The starting design was a 112-residue nanobody (VHH) modelled against a largely helical face of the ribonuclease VapC from Microbacteriaceae. Structures and the effects of sequence changes were all computed, not measured.

Target sequence: MIIVDTNVWSESLRPQPDQAVLAWLREQHREAHLAVTTVHELQFGVLNMPEGARKESLERAVSRMLVQLAPRVISYDYAAAIAHAELRHHARETGRAISSEDGQILAIAALNGASIATRNVRDFDGFGVPIVNPWEAS

Starting nanobody sequence: EVQLVESGGGLVQAGGSLRLSCVASGIDSRLNLMAWYRQPPGNERDWVATILTSGTNYADSVKGRFTVSRDNAKNTLYLQMNSLEPEDTATYYCWDTLRRIWGQGTLVTVSS

Modelled complex:
Amino acid sequence: MIIVDTNVWSESLRPQPDQAVLAWLREQHREAHLAVTTVHELQFGVLNMPEGARKESLERAVSRMLVQLAPRVISYDYAAAIAHAELRHHARETGRAISSEDGQILAIAALNGASIATRNVRDFDGFGVPIVNPWEAS
Amino acid sequence: EVQLVESGGGLVQAGGSLRLSCVASGIDSRLNLMAWYRQPPGNERDWVATILTSGTNYADSVKGRFTVSRDNAKNTLYLQMNSLEPEDTATYYCWDTLRRIWGQGTLVTVSS
């Protein structure tokens, strides 16, 4: 299982996406999952766009993507909240900053024995979860 | 120095039970965000369970058959394995997620 971070999914929605990232997503299609946190971030990102044809186009694209990915969305449940609290406590004890969103993704990954695919390796490194960067996974 | 030592592996017939132990030395008595993994012969390590302060999350393949418990006074994590099947044959490892420490592993062989 690979929890694919928002920035990787967002790359596939860009006008000229990085072809290495698209190839990586195709190769990992059986293992690729997303945290419910990513659902929230994708939807909020579209809602924040200026009104116009570009927003309407991305609304449709994100909606189609989320329908196809629905069986692969991992919820932030009670167990994830406990794991998240333990990760956050560890971050505090070691002087490490972690955002609420990244902490949720880490918790879901740790809880499910998953790795994380992200562009922002530094945001997740050091918490005992394997990290892969699809831009560099060639 | 921090170490994890698994024990309790062995040969068992299908349908049987085993209890594995993971003893932690040099760690705070809290056994939090620990995990069990297994490596079948010639395969990669598979996730089995993640152990939290309150509760456990299990892989679908072991739900209802495997149960994790802990004894914080002994710094020991347990894996009770019931209704064992030949596909449960593997080396079992405990993992400390936050410290990134693997145990040495203990072999479980399930004969048909």

Residues are numbered sequentially along each chain, not by an antibody scheme. The nanobody's CDR1 and CDR2 lay across the target helix bearing Ile82, Ala83 and Glu86, and CDR2 also reached target Ala110, Leu111 and Asn112. Framework Trp47 rested against target Asn112 and Gly113, while CDR3 covered target His90 and the loop at Gly128. Each variant was compared with the baseline, the best design up to that point, initially the starting design.

Thr53Gly in CDR2 lowered predicted affinity sharply. Thr53 had hydrogen-bonded to target Glu86 through both side chain and backbone, and the variant could not be placed reliably. Glycine removes the hydroxyl and loosens the loop, which probably left Glu86 poorly satisfied in this setting.

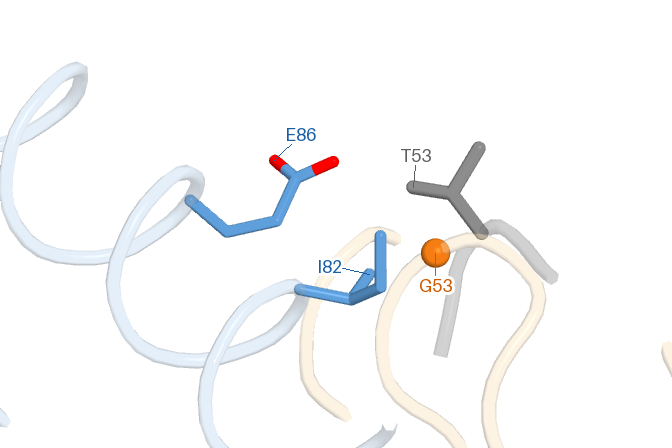
Thr53Gly beside target Ile82 and Glu86, with the old side chain gray, the new residue orange and target residues blue. The close-ups each come from a single predicted structure, whose polar contacts are dashed; the description keeps to bonds found in a majority of the models.

The predicted effect of Leu98Gln in CDR3 was negative. Leucine had rested against target His90. Glutamine kept that contact and added hydrogen bonds to the backbone of target Glu86 and, through its own backbone, to His90. These may not have repaid the cost of stripping water from a polar side chain.

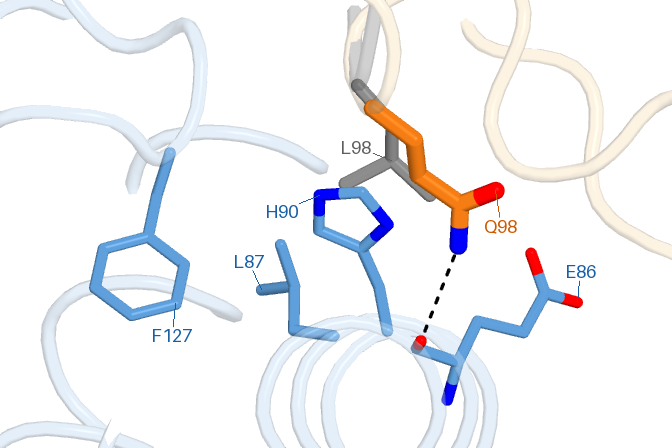
Leu98Gln with target Glu86, Leu87, His90 and Phe127.

Leu33Ile + Thr50Leu was predicted to destabilize the complex greatly. In CDR1, Leu33 had contacted target Ala83 and Leu87, its backbone bonded to Glu86. In CDR2, Thr50 had lain against target Leu111 and hydrogen-bonded to the backbone of Ala110 and Leu111. No dependable arrangement emerged, and either the altered branching at 33 or the missing hydroxyl at 50 could have been responsible.

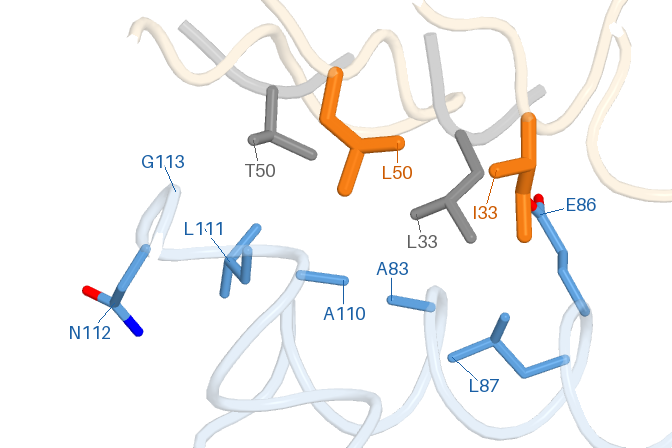
Leu33Ile + Thr50Leu amid target Ala83, Leu87, Ala110 and Leu111.

With Leu52Phe in CDR2, predicted affinity fell. Leucine had sat among target Ala79, Ile82, Ala83 and Leu111. The variant's position was uncertain, but a rigid aromatic ring was plausibly too bulky for this nonpolar patch.

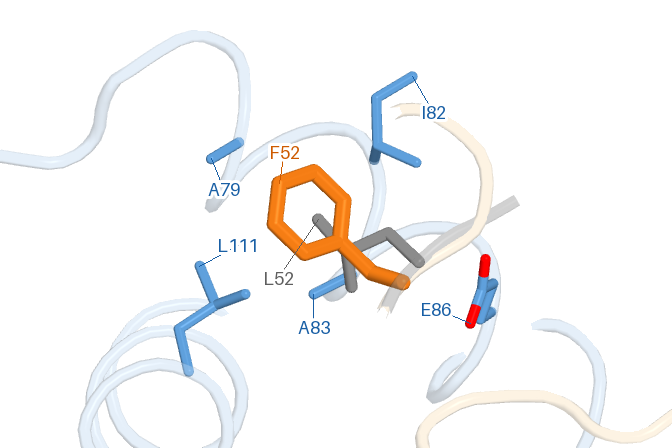
Leu52Phe with target Ala79, Ile82, Ala83 and Leu111.

Thr97Ser in CDR3 had a strongly negative predicted effect. Thr97 had lain against target Gly128, and the variant found no settled placement. Serine lacks only a methyl group, which may have supported this contact or the loop's shape; the contacts alone did not explain so large a change.

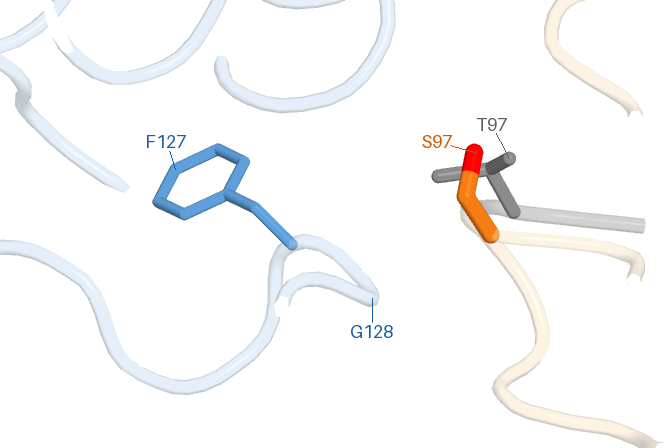
Thr97Ser beside target Phe127 and Gly128.

Predicted affinity dropped steeply with Leu33Phe. Leucine had fitted against target Ala83 and Leu87, whereas the variant could not be located with confidence. The ring may have crowded the helix and disturbed the backbone hydrogen bond to target Glu86.

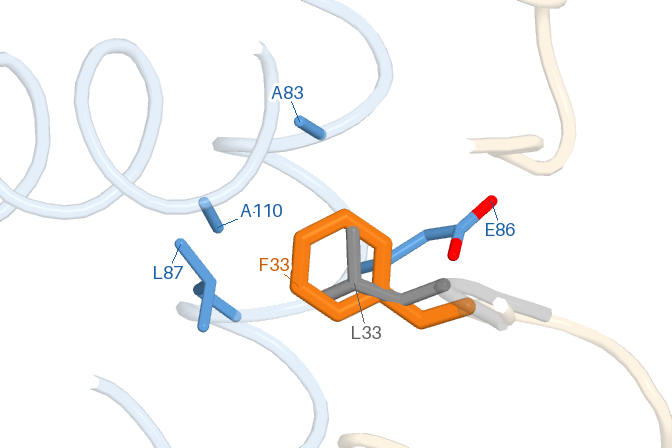
Leu33Phe laid onto the baseline pose, with target Ala83, Glu86, Leu87 and Ala110.

Thr50Arg was predicted to be highly destabilizing. Threonine's short side chain had bonded to the target backbone at Ala110 and Leu111, and no trustworthy complex was obtained with arginine. A long, charged residue probably could not occupy such close quarters.

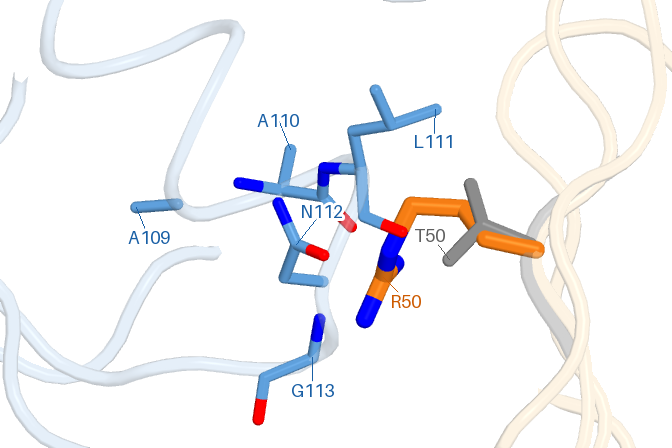
Thr50Arg laid onto the baseline pose, near target Ala110, Leu111 and Asn112.

Asn32Arg in CDR1 raised predicted affinity. Asparagine had simply rested against target Glu86, whereas arginine reached farther along the helix, hydrogen-bonding to His89 and forming a salt bridge with Glu93. Its length and positive charge appeared to suit this acidic stretch. Elsewhere, binder Leu98 gained contact with target Leu87 and binder Arg100 with target Gly126, while binder Leu33 and Leu52 lost touch with target Leu87 and Leu111, respectively. This variant became the baseline.

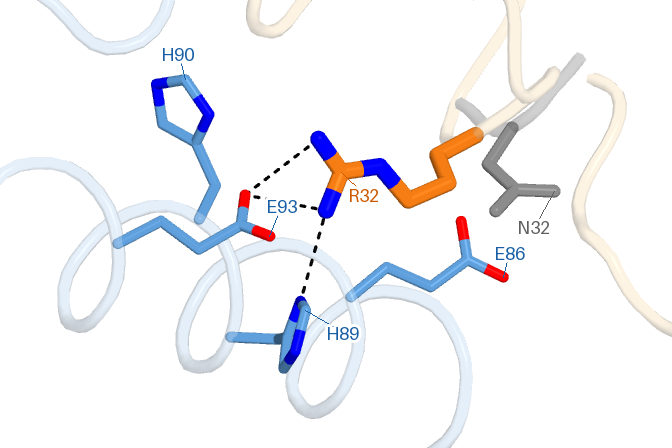
Asn32Arg with target Glu86, His89, His90 and Glu93.

Leu98Thr caused a large fall in predicted affinity. Leucine had now been nestled against target Leu87 and His90, with its backbone bonded to His90, and the variant's placement was unreliable. Threonine is shorter and more polar, so this result, like that for glutamine, suggested a preference for a sizeable nonpolar side chain.

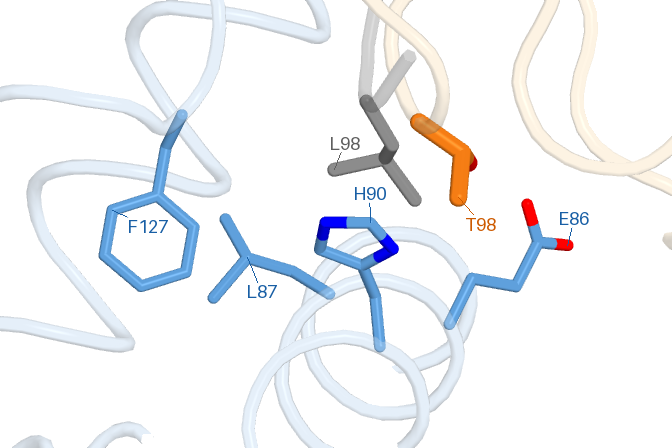
Leu98Thr laid onto the baseline pose, with target Leu87, His90 and Phe127.

For Asn57Phe in CDR2, the predicted effect was strongly negative. Asparagine had lain against target Leu111 and hydrogen-bonded both to its backbone and to Asn112. The variant's contacts were uncertain, but a phenyl ring can supply neither bond.

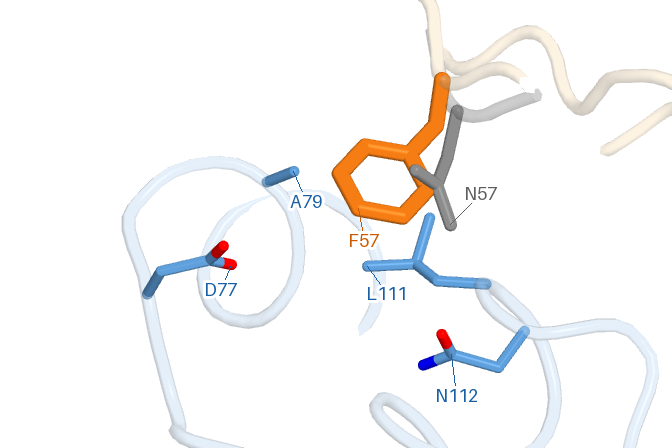
Asn57Phe with target Asp77, Ala79, Leu111 and Asn112.

Asn57Tyr was likewise predicted to destabilize the complex severely, and its position remained unresolved. Tyrosine has a hydroxyl, but at the tip of a stiff ring it was probably ill placed to replace the amide's bonds to target Leu111 and Asn112.

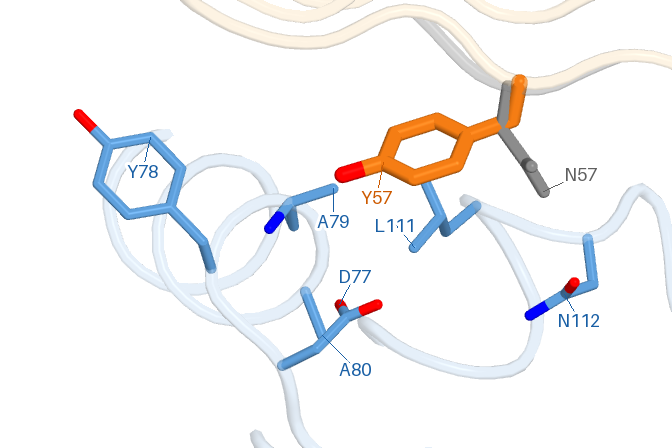
Asn57Tyr laid onto the baseline pose, near target Asp77, Tyr78, Leu111 and Asn112.

Asn57Val also reduced predicted affinity greatly and gave no credible arrangement. Valine is close to asparagine in size, which pointed to the loss of polar contacts with target Leu111 and Asn112, more than bulk, as the shared difficulty.

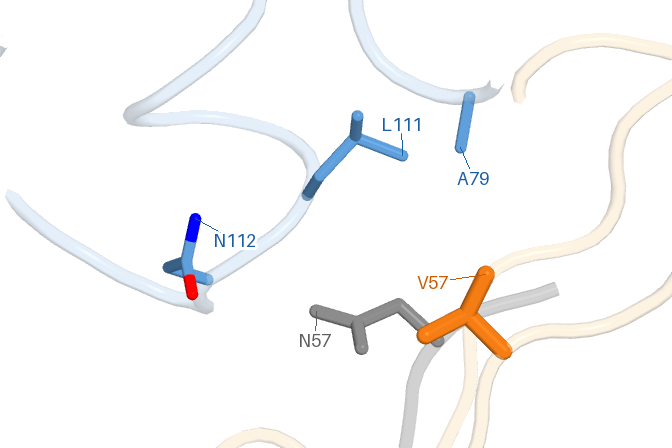
Asn57Val with target Ala79, Leu111 and Asn112.

Leu98Arg + Arg100Leu in CDR3 had a large negative predicted effect. Leu98 had contacted target Leu87 and His90, and Arg100 had lain along target Gly126 and Gly128. The variant could not be positioned reliably. Losing leucine at 98 fitted the earlier pattern, but the two replacements could not be separated.

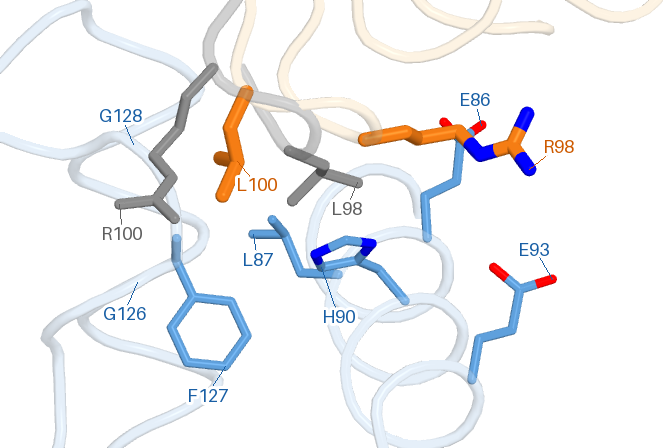
Leu98Arg + Arg100Leu with target Leu87, His90, Gly126 and Gly128.

With Ser54Tyr + Asn57Asp in CDR2, predicted affinity fell steeply. Ser54 had only grazed target Ile82 and Glu86, while Asn57 had bonded to target Leu111 and Asn112; the new contacts were uncertain. Aspartate loses the amide's hydrogen-bond donor and brings negative charge to an acidic face, although the bulky tyrosine may also have contributed.

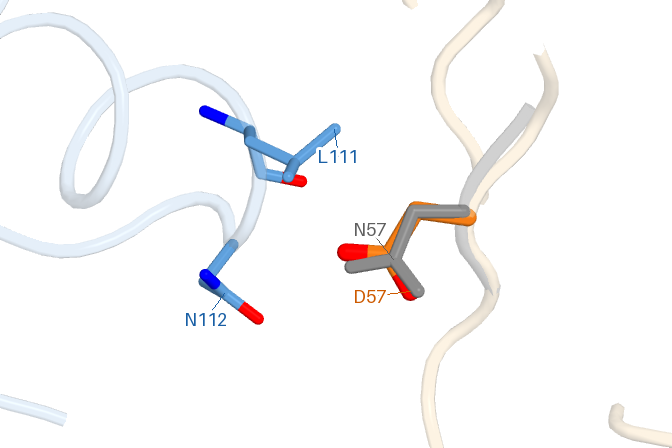
The Asn57Asp replacement laid onto the baseline pose, beside target Leu111 and Asn112.

Leu52Ala was predicted to stabilize the complex. Leucine had touched target Ala79, Ile82 and Ala83, and alanine kept the latter two. Binder Ser54 gained a hydrogen bond to target Tyr78, and binder Leu98 met target Glu86. Some contacts lapsed, including binder Thr50's bond to the backbone of target Leu111. Taken with the phenylalanine result, this suggested that a small side chain let CDR2 settle better against the helix. The variant became the baseline, carrying Asn32Arg with it.

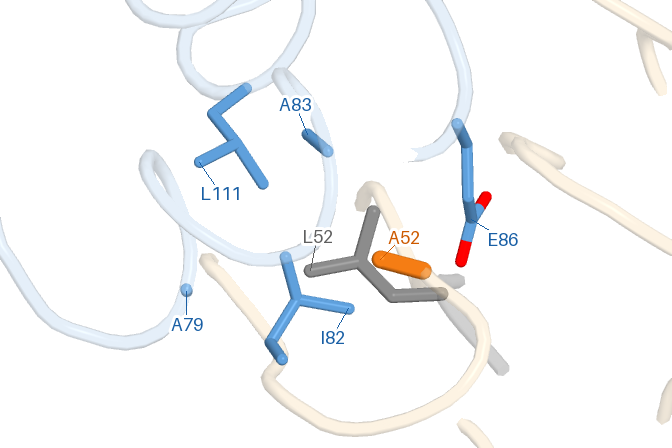
Leu52Ala with target Ala79, Ile82, Ala83 and Leu111.

The predicted effect of Thr50Val + Ala52Leu was strongly negative. Thr50 had bonded to the backbone of target Ala110 and touched Leu111, while Ala52 had rested on target Ile82 and Ala83. No reliable placement was found. Valine keeps threonine's shape without its hydroxyl, and leucine restored a less favored residue, so both may have contributed.

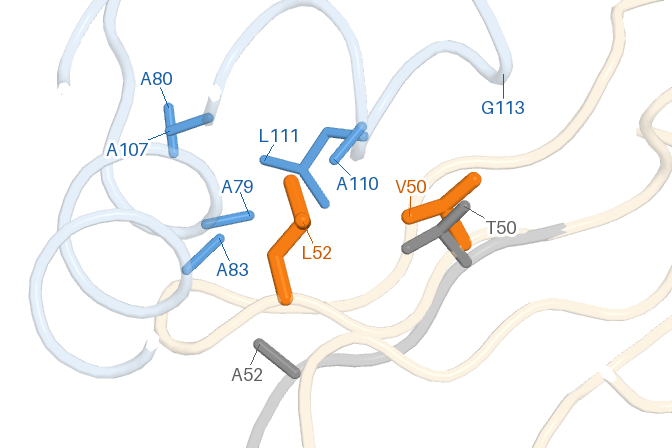
Thr50Val + Ala52Leu laid onto the baseline pose, near target Ala79, Ala83, Ala110 and Leu111.

With Thr53Gly + Asn57Arg, predicted affinity rose. Arg57 kept asparagine's contact with target Leu111 and its hydrogen bond to Asn112, gave up the bond to the Leu111 backbone, and added a salt bridge with target Asp77. Gly53 lost threonine's bonds to target Glu86 and only brushed Ile82. Binder Leu33 also lost its backbone bond to Glu86, but binder Arg30 now formed a salt bridge with that residue. Binder Thr50 shifted its backbone partner from target Ala110 to Leu111. The new charge pairs may explain why Thr53Gly, costly alone in the starting design, was accommodated here, though neither replacement was tested singly on this baseline. Both were carried forward.

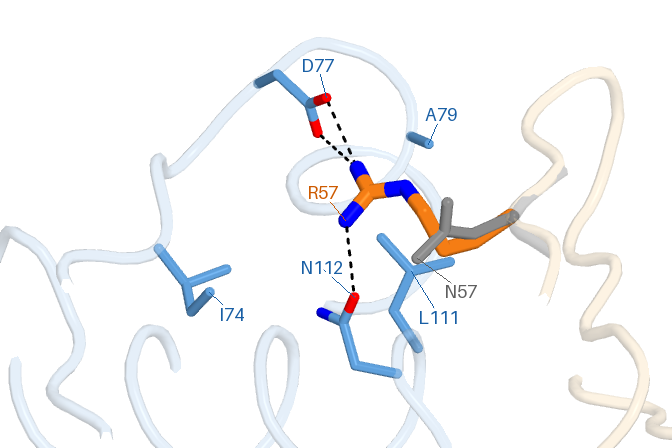
The Asn57Arg replacement with target Asp77, Ala79, Leu111 and Asn112.

The best design overall was therefore Asn32Arg + Leu52Ala + Thr53Gly + Asn57Arg. Its predicted affinity was far above that of the starting design, and its interface was modelled with confidence.

Final nanobody sequence: EVQLVESGGGLVQAGGSLRLSCVASGIDSRLRLMAWYRQPPGNERDWVATIAGSGTRYADSVKGRFTVSRDNAKNTLYLQMNSLEPEDTATYYCWDTLRRIWGQGTLVTVSS

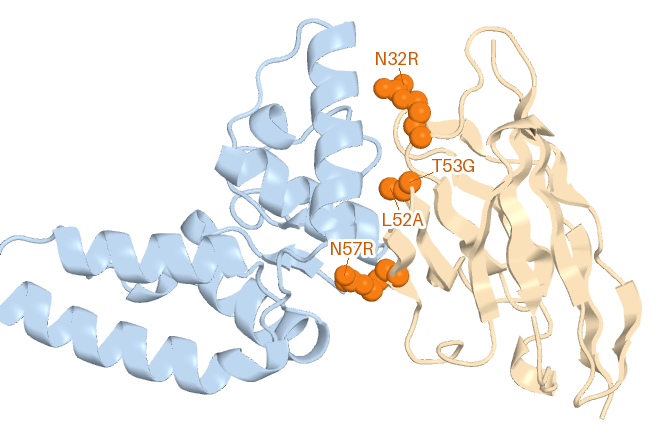
The whole final complex, with the target pale blue, the binder pale orange and side chains that differ from the start as orange spheres.

Overall, the predictions favored a binder that met this target's acidic residues with long, positively charged side chains: Arg32 at target Glu93 and, in the final combination, Arg30 at Glu86 and Arg57 at Asp77. Position 57 appeared to need a polar group able to reach target Asn112, and aromatic or nonpolar residues fared poorly there. Glycine at 53 was favorable only in a design where Arg30 engaged Glu86 and Arg57 was present.

Between these charge pairs, the predictions favored a close fit: alanine at 52 against target Ile82 and Ala83, threonine at 50 bonding to the target backbone around Leu111, and leucine at 33 and 98 beside target Leu87, with Leu98 also covering His90. Threonine was preferred to serine at 97, against target Gly128. Binder Trp47, Trp95 and Arg100 completed the interface, and Ser54 bonded to target Tyr78, but none of these was varied alone. The changes to avoid, by these predictions, were aromatic bulk at 33 or 52, replacing Thr50, polar residues at 98, and removing a partner of target Glu86 without supplying another.